Biochemist: The site on this bacterial O-methyltransferase is mostly helical, with hydrophobic side chains lying among acidic and basic ones. How can a nanobody cover the greasy parts while satisfying the charges?

Target: MDIVDPKIEGYLEHLLPPREPVVAEMEALAEKNHFPIIGPLVGRFLYQLTLIHHAARIAELGSGFGYSAYWFAKGLPKTGKVICTEGSADRIRQGVEFLRRAGLDRQVEFRQGDALQQITEADGLFDIIFCDIDKRSYPDALAIGLPLLRSGGLFIADNVLWSGRVTSSSDDPDTAGIQTFNKAIFSRPELTSAIIPLRDGVSVSIKR

Starting nanobody, numbered sequentially along its chain: EVQLVESGGGLVQAGGSLRLSCVASGISSGYHAMAWYRQPPGNERDWVATIARGAKLYADSVKGRFTVSRDNAKNTLYLQMNSLEPEDTATYYCWDFREVIWGQGTLVTVSS

In silico complex, binder last:
Amino acid sequence: MDIVDPKIEGYLEHLLPPREPVVAEMEALAEKNHFPIIGPLVGRFLYQLTLIHHAARIAELGSGFGYSAYWFAKGLPKTGKVICTEGSADRIRQGVEFLRRAGLDRQVEFRQGDALQQITEADGLFDIIFCDIDKRSYPDALAIGLPLLRSGGLFIADNVLWSGRVTSSSDDPDTAGIQTFNKAIFSRPELTSAIIPLRDGVSVSIKR
Amino acid sequence: EVQLVESGGGLVQAGGSLRLSCVASGISSGYHAMAWYRQPPGNERDWVATIARGAKLYADSVKGRFTVSRDNAKNTLYLQMNSLEPEDTATYYCWDFREVIWGQGTLVTVSS
Repeated sequence: MDIVDPKIEGYLEHLLPPREPVVAEMEALAEKNHFPIIGPLVGRFLYQLTLIHHAARIAELGSGFGYSAYWFAKGLPKTGKVICTEGSADRIRQGVEFLRRAGLDRQVEFRQGDALQQITEADGLFDIIFCDIDKRSYPDALAIGLPLLRSGGLFIADNVLWSGRVTSSSDDPDTAGIQTFNKAIFSRPELTSAIIPLRDGVSVSIKR
Repeated sequence: EVQLVESGGGLVQAGGSLRLSCVASGISSGYHAMAWYRQPPGNERDWVATIARGAKLYADSVKGRFTVSRDNAKNTLYLQMNSLEPEDTATYYCWDFREVIWGQGTLVTVSS
């Protein structure tokens, strides 16, 4: 199920300025290898949120080869940091190389391992936590991430509409995980949440 | 029907201890991320402690004094509260992140 009419999505994509060569290369690599990335529409949205929020310290749960990390890091001050978590050593190596070529290596730190374990070992609170791990783990990501988010911070999750599968009953643990997460972010008294139907859906929750 | 029932609240003097229980019924004995919240009189519910995937996380105001734990065989979440202070006075609620449900709460009153 298309979340956004393909004609509307195509129109929005054509409005985008050309990406710098390293970003275009990341997008081409993802397409060639059929590796899911957030894409430039969501990427620019995350960049905008980083700027508006004046974020300085960001955690990514599930960074891949650093595509979303690029957009976050682009919005950070020189002293800011994106803590990237990724299980694959190969994707980390690719991400380190891409971010170095983008001139953003000082703003990014990759930590190999389970995203939820790695974030609990970090010092201090985050301004933004971005969740893009296995979808069945989204409720656990919320449980662990909320205590690590500062007051006024943003909890952001990708794929929260799951190609429309969230509208149907399912035995699929990934669909159930997203449905549970979506219910939780609207049920928690400390969160003000919205789901933006951009690509596969992006949730933005502001912690009181 | 999934239900969370808190117990163990009561009146205690400052410096005292209480142990709260949250019994879950109608769920599997799996590992659910769960949390304790508290609502002081006339205030919002505030986060106290979370147990998830072996991690135990605490609000700064209770760190070192409170311990969260769980007995999966009994589907019971615990909160051991030591060195209680009057500002710990609140109704304490448990929350299950998988079932997306609150318990009914148990009142803790800490007198000076």

Structural biologist: Every structure and binding change here is a computational prediction rather than an observation. Initially, the nanobody's CDR2 meets target I144, P147 and the acidic D114 and D140. CDR3 reaches from D140 to A184 and R188, while framework Y37 hydrogen-bonds to target R188 and E190.

Biochemist: What do F97V and R98H do in CDR3?

Structural biologist: The variant ranks worse. Valine gives up phenylalanine's contacts with target L142, A143 and R188, touching P139 instead. Histidine trades the salt bridge to D140 for a hydrogen bond. Either could be responsible.

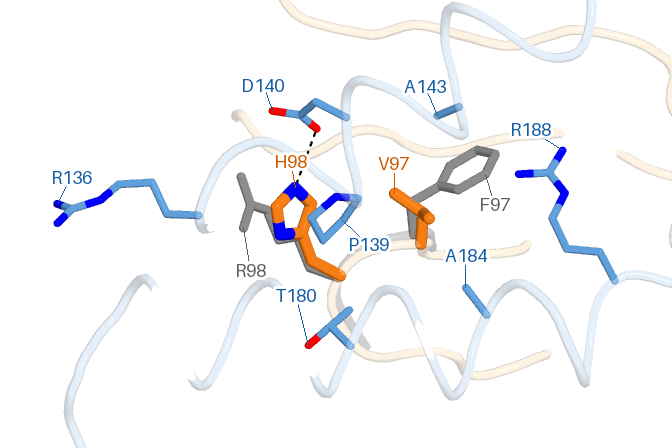
F97V and R98H near target P139, D140 and R188, with old side chains gray, new ones orange and target residues blue. Here and below, any dashes link polar atoms that lie close in one sampled model; the description keeps to bonds found in a majority of the models.

Biochemist: And L57A in CDR2, with R98F?

Structural biologist: Predicted binding is about unchanged. The pose shifts: A57 leaves target I144 and P147 for T120, while F98 loses the salt bridge but meets P139, T180 and A184. Gains may offset losses. We keep the starting sequence.

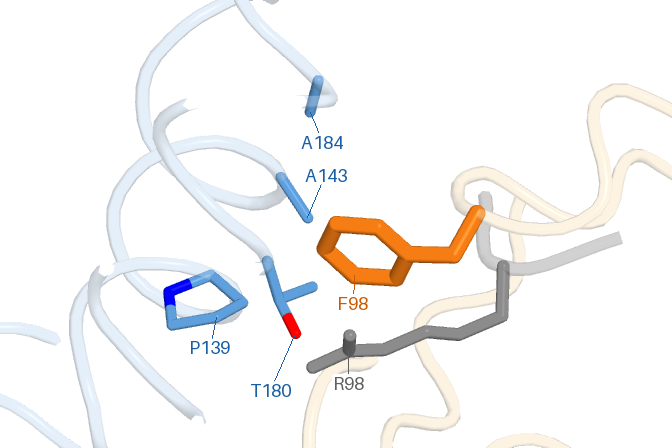
R98F near target P139, T180 and A184, with the old binder laid onto the new pose.

Biochemist: What about L57F alone?

Structural biologist: It ranks better and becomes the working design. Phenylalanine keeps leucine's contacts with target I144 and P147 and adds L148, probably covering this hydrophobic patch more fully.

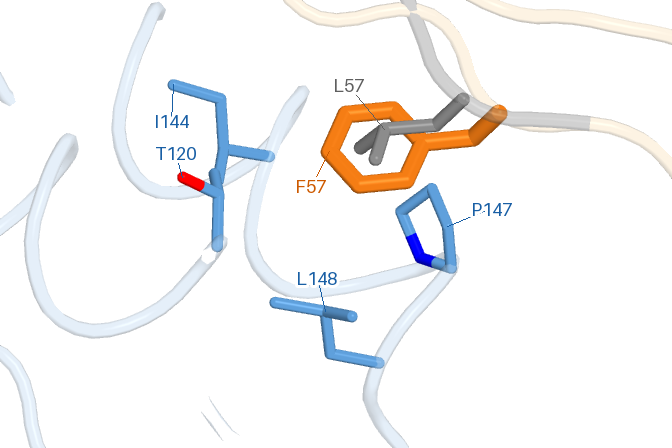
L57F beside target I144, P147 and L148.

Biochemist: How does F97W fare?

Structural biologist: Predicted binding is weaker. Tryptophan adds target L146 and A184, but binder R53 loses its D114 salt bridge and L116 contact. The larger ring may disturb how CDR2 sits.

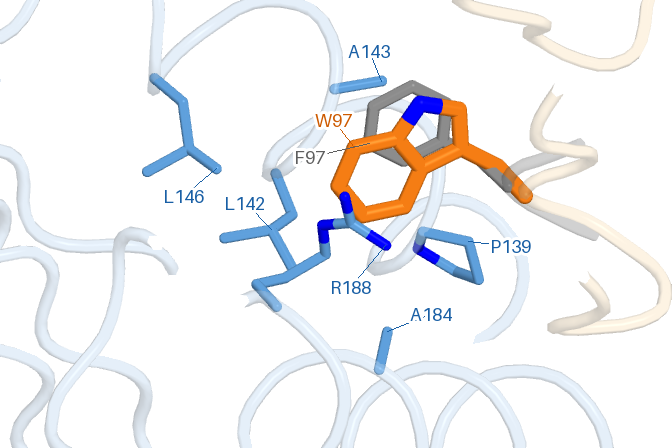
F97W among target L142, L146, A184 and R188.

Biochemist: And A52F, in CDR2?

Structural biologist: That ranks far worse. The ring keeps alanine's contact with target I144 and also meets charged D140, while binder T50 loses A143 and R53 loses D114 and L116. I infer there is little room here.

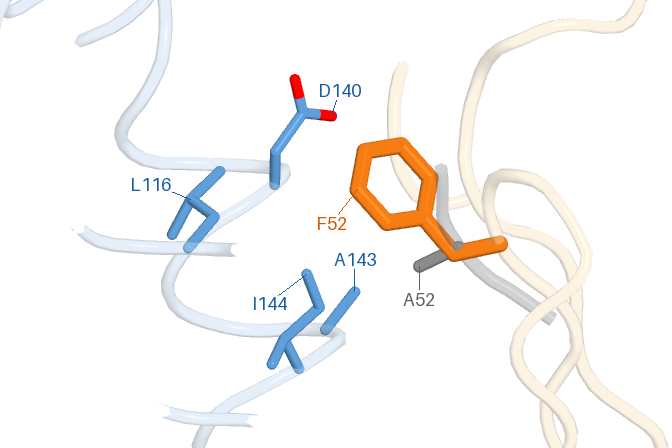
A52F beside target D140 and I144.

Biochemist: Suppose A52Y, R53I and F97L come together?

Structural biologist: Predicted binding is far weaker. The model cannot place this variant reliably, so its contacts explain nothing. It does remove the arginine that pairs with target D140, but no single replacement can be blamed.

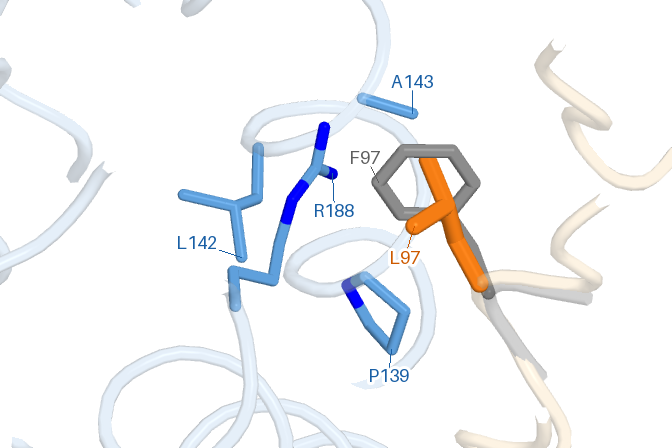
F97L with target L142, A143 and R188.

Biochemist: What of A33S in CDR1, with A55F in CDR2?

Structural biologist: The pair ranks better, and both enter the working design. Each alanine only grazed the target. Now serine hydrogen-bonds to D140, and phenylalanine lies against Q117, T120 and I144. Either or both may help, despite binder R53 losing its D114 salt bridge.

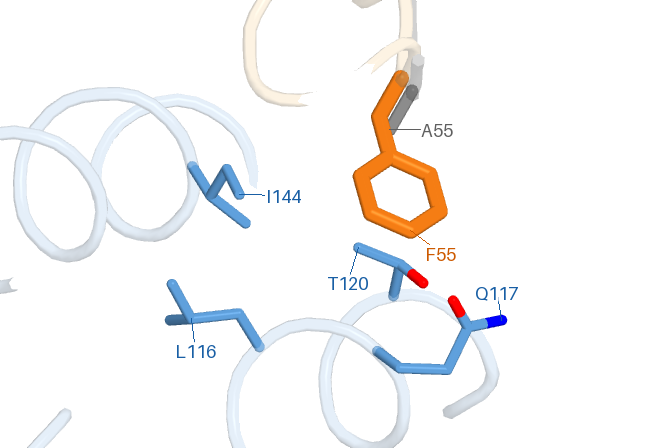
A55F beside target Q117, T120 and I144.

Biochemist: Then S33R?

Structural biologist: Far weaker predicted binding. Arginine replaces the hydrogen bond to target D140 with a salt bridge and touches P139 and A143. However, binder T50 loses A143 and R53 loses its hydrogen bond to S137. Such a long, charged side chain may unsettle its neighbours.

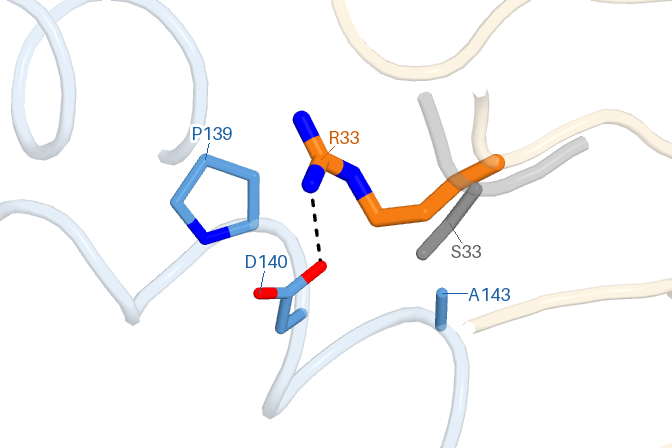
S33R near target P139, D140 and A143.

Biochemist: What happens with R53E?

Structural biologist: It ranks worse. Arginine paired with target D140, hydrogen-bonded to S137 and touched L116 and I144. Glutamate loses all that and puts a negative charge near D140, which probably repels it.

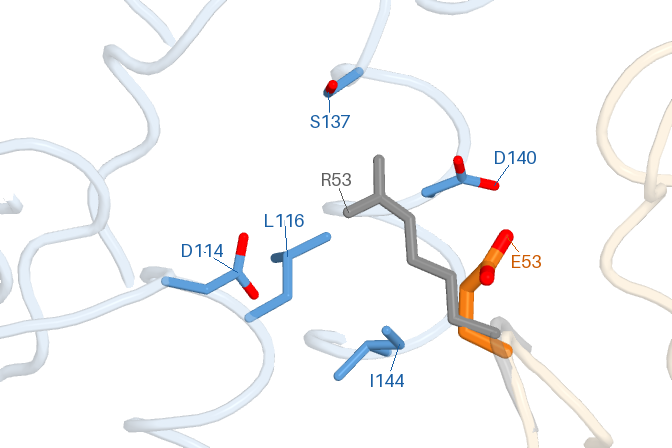
R53E near target D114, S137 and D140.

Biochemist: And R53F combined with F97S?

Structural biologist: This variant ranks far worse. F53 touches target D140 and I144 but cannot supply arginine's polar bonds. S97 abandons A143 and R188 and only brushes T180. Both losses plausibly matter.

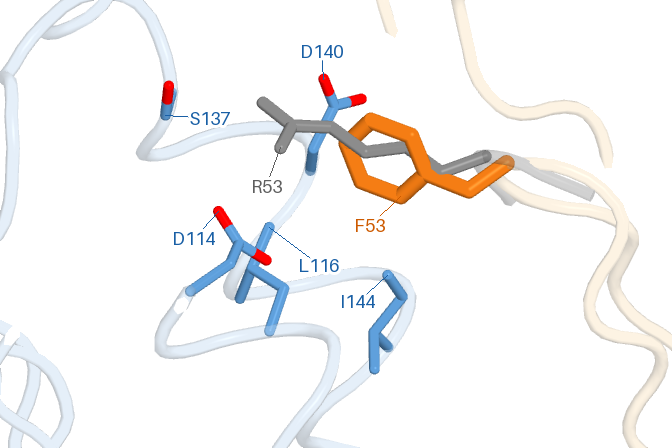
R53F near target S137, D140 and I144.

Biochemist: Back in CDR1, what does S33L do?

Structural biologist: The ranking hardly moves. Leucine exchanges the hydrogen bond to target D140 for nonpolar contact with P139 and D140, so that bond seems replaceable. The working design keeps serine.

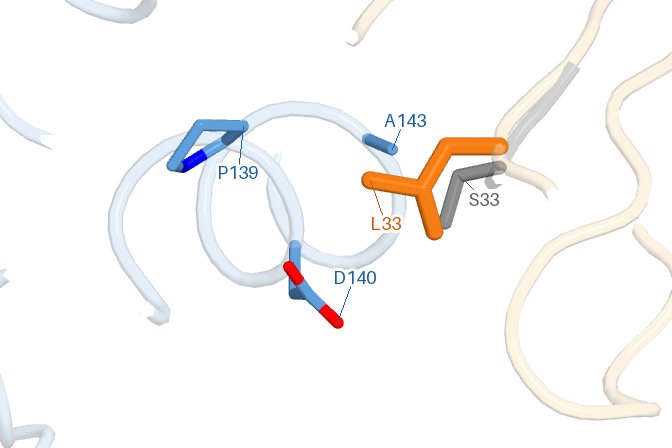
S33L beside target P139 and D140.

Biochemist: How about V100W, in CDR3?

Structural biologist: Predicted binding becomes far weaker. Valine rests against target T180, K183 and A184; tryptophan keeps only K183 and reaches S187, while binder W95 loses S187 and R188. The ring is probably too bulky for this spot.

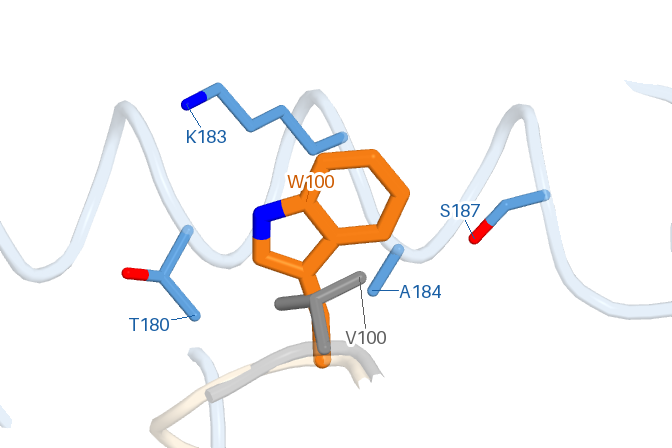
V100W near target T180, K183, A184 and S187.

Biochemist: And F55P with V100L?

Structural biologist: Together they rank far worse. Leucine keeps valine's partners, but proline loses target Q117 and I144, retaining only T120. Binder S33 and R53 also lose hydrogen bonds. I suspect proline, which can distort a loop, though its effect is not isolated.

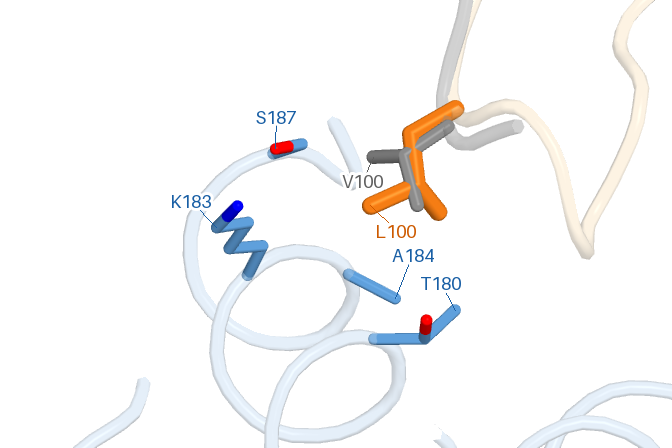
V100L beside target T180, K183 and A184.

Biochemist: What do F55Y and F57T do?

Structural biologist: They make predicted binding far weaker. Both positions lose target I144, and threonine also gives up T120 and L148, keeping just P147. Uncovering that hydrophobic surface is the likely cost, however it divides between the replacements.

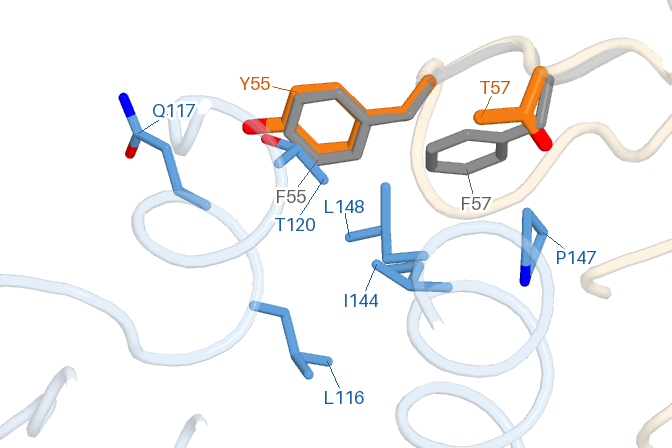
F55Y and F57T near target T120, I144, P147 and L148.

Biochemist: What about S29I in CDR1, with F97Y and R98H?

Structural biologist: This ranks better, and all three join the working design. Y97 touches target L142 as well as A143 and R188, H98 hydrogen-bonds to D140 in place of the salt bridge, and framework W102 gains R188. Position 29 makes no lasting contact before or after. R98H also appeared in the weaker F97V variant, so keeping a ring at 97 may matter, but credit cannot be assigned.

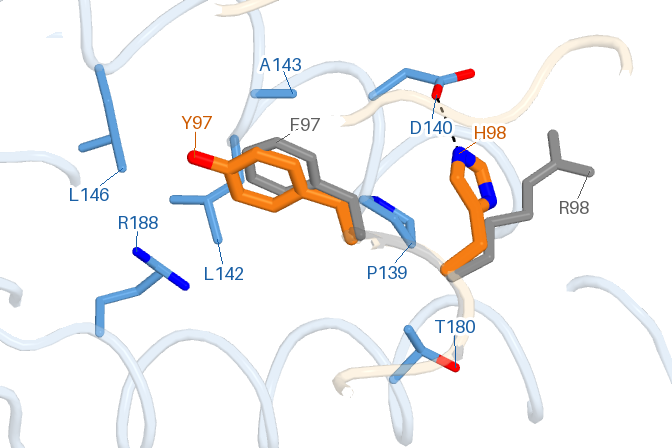
F97Y and R98H near target D140, L142, A143 and R188.

Biochemist: And S33Y with H98Y?

Structural biologist: The result ranks far worse. Y98 preserves the hydrogen bond to target D140. Y33 loses its own and presses against D140, A143 and I144, while binder R53 loses S137 and T50 loses A143. That resembles S33R and suggests crowding, though Y98 could contribute.

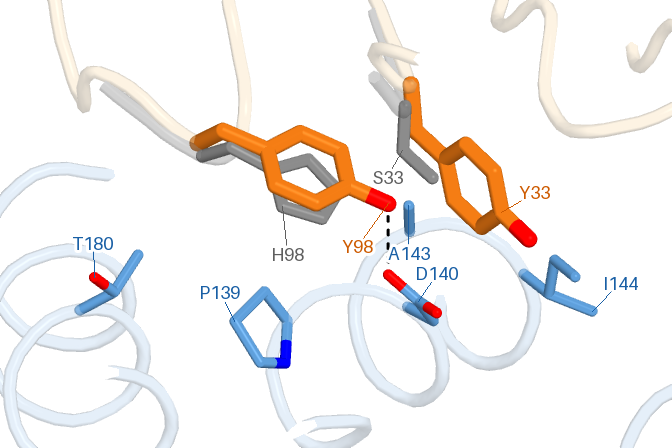
S33Y and H98Y near target D140, A143 and I144.

Biochemist: What do S33G and R53E give?

Structural biologist: Predicted binding is far weaker. Glycine drops the hydrogen bond to target D140 and scarcely reaches A143. Glutamate still touches I144 but loses arginine's polar bonds and sits near both D114 and D140, presumably repelled, as with R53E alone.

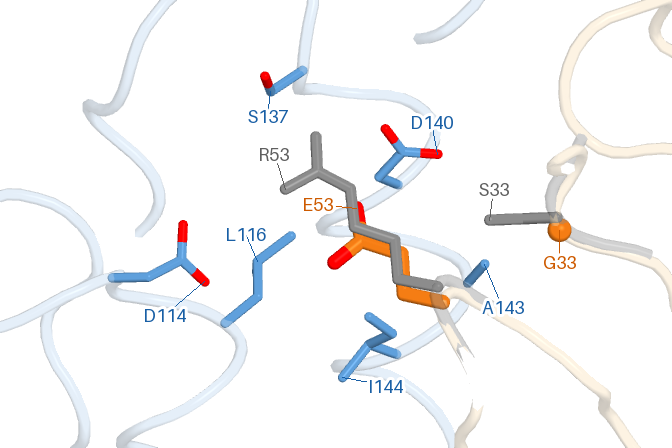
R53E and S33G near target D114, D140 and A143.

Biochemist: Which design comes out best overall?

Structural biologist: The one carrying S29I, A33S, A55F, L57F, F97Y and R98H. It ranks far better than the start, and its interface is predicted with confidence.

Final nanobody: EVQLVESGGGLVQAGGSLRLSCVASGISIGYHSMAWYRQPPGNERDWVATIARGFKFYADSVKGRFTVSRDNAKNTLYLQMNSLEPEDTATYYCWDYHEVIWGQGTLVTVSS

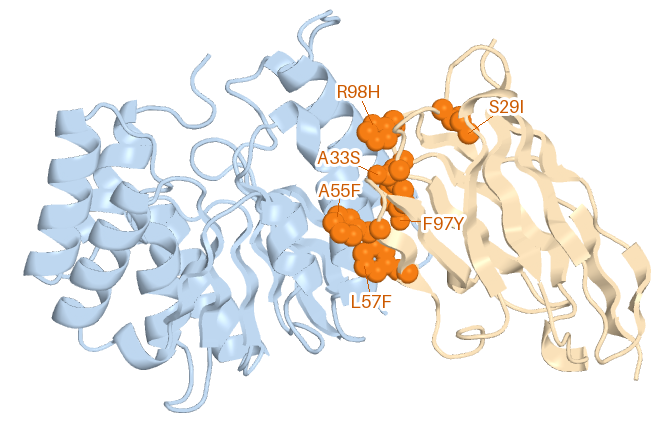
The final complex, with the target pale blue, the binder pale orange and side chains differing from the start as orange spheres.

Biochemist: So what does this target want from a binder?

Structural biologist: The predictions favor hydrophobic cover beside a polar cluster. Phenylalanines at binder 55 and 57 cover the target surface around T120, I144, P147 and L148, with the clearest evidence for 57. Target D140 is served by arginine at 53 and hydrogen-bonding side chains at 33 and 98, although leucine does about as well at 33.

Binder 97 suits phenylalanine or tyrosine against target A143 and R188, and framework Y37, W95 and W102 surround R188 too. Positions 52 and 100 favor compact alanine and valine.

The predictions argue against negative charge at 53, arginine at 33, a ring at 52 and tryptophan at 97 or 100. Combined replacements also caution against shrinking 55, 57 or 97. Extra contacts from a larger side chain seem of little use when its neighbours lose their hold.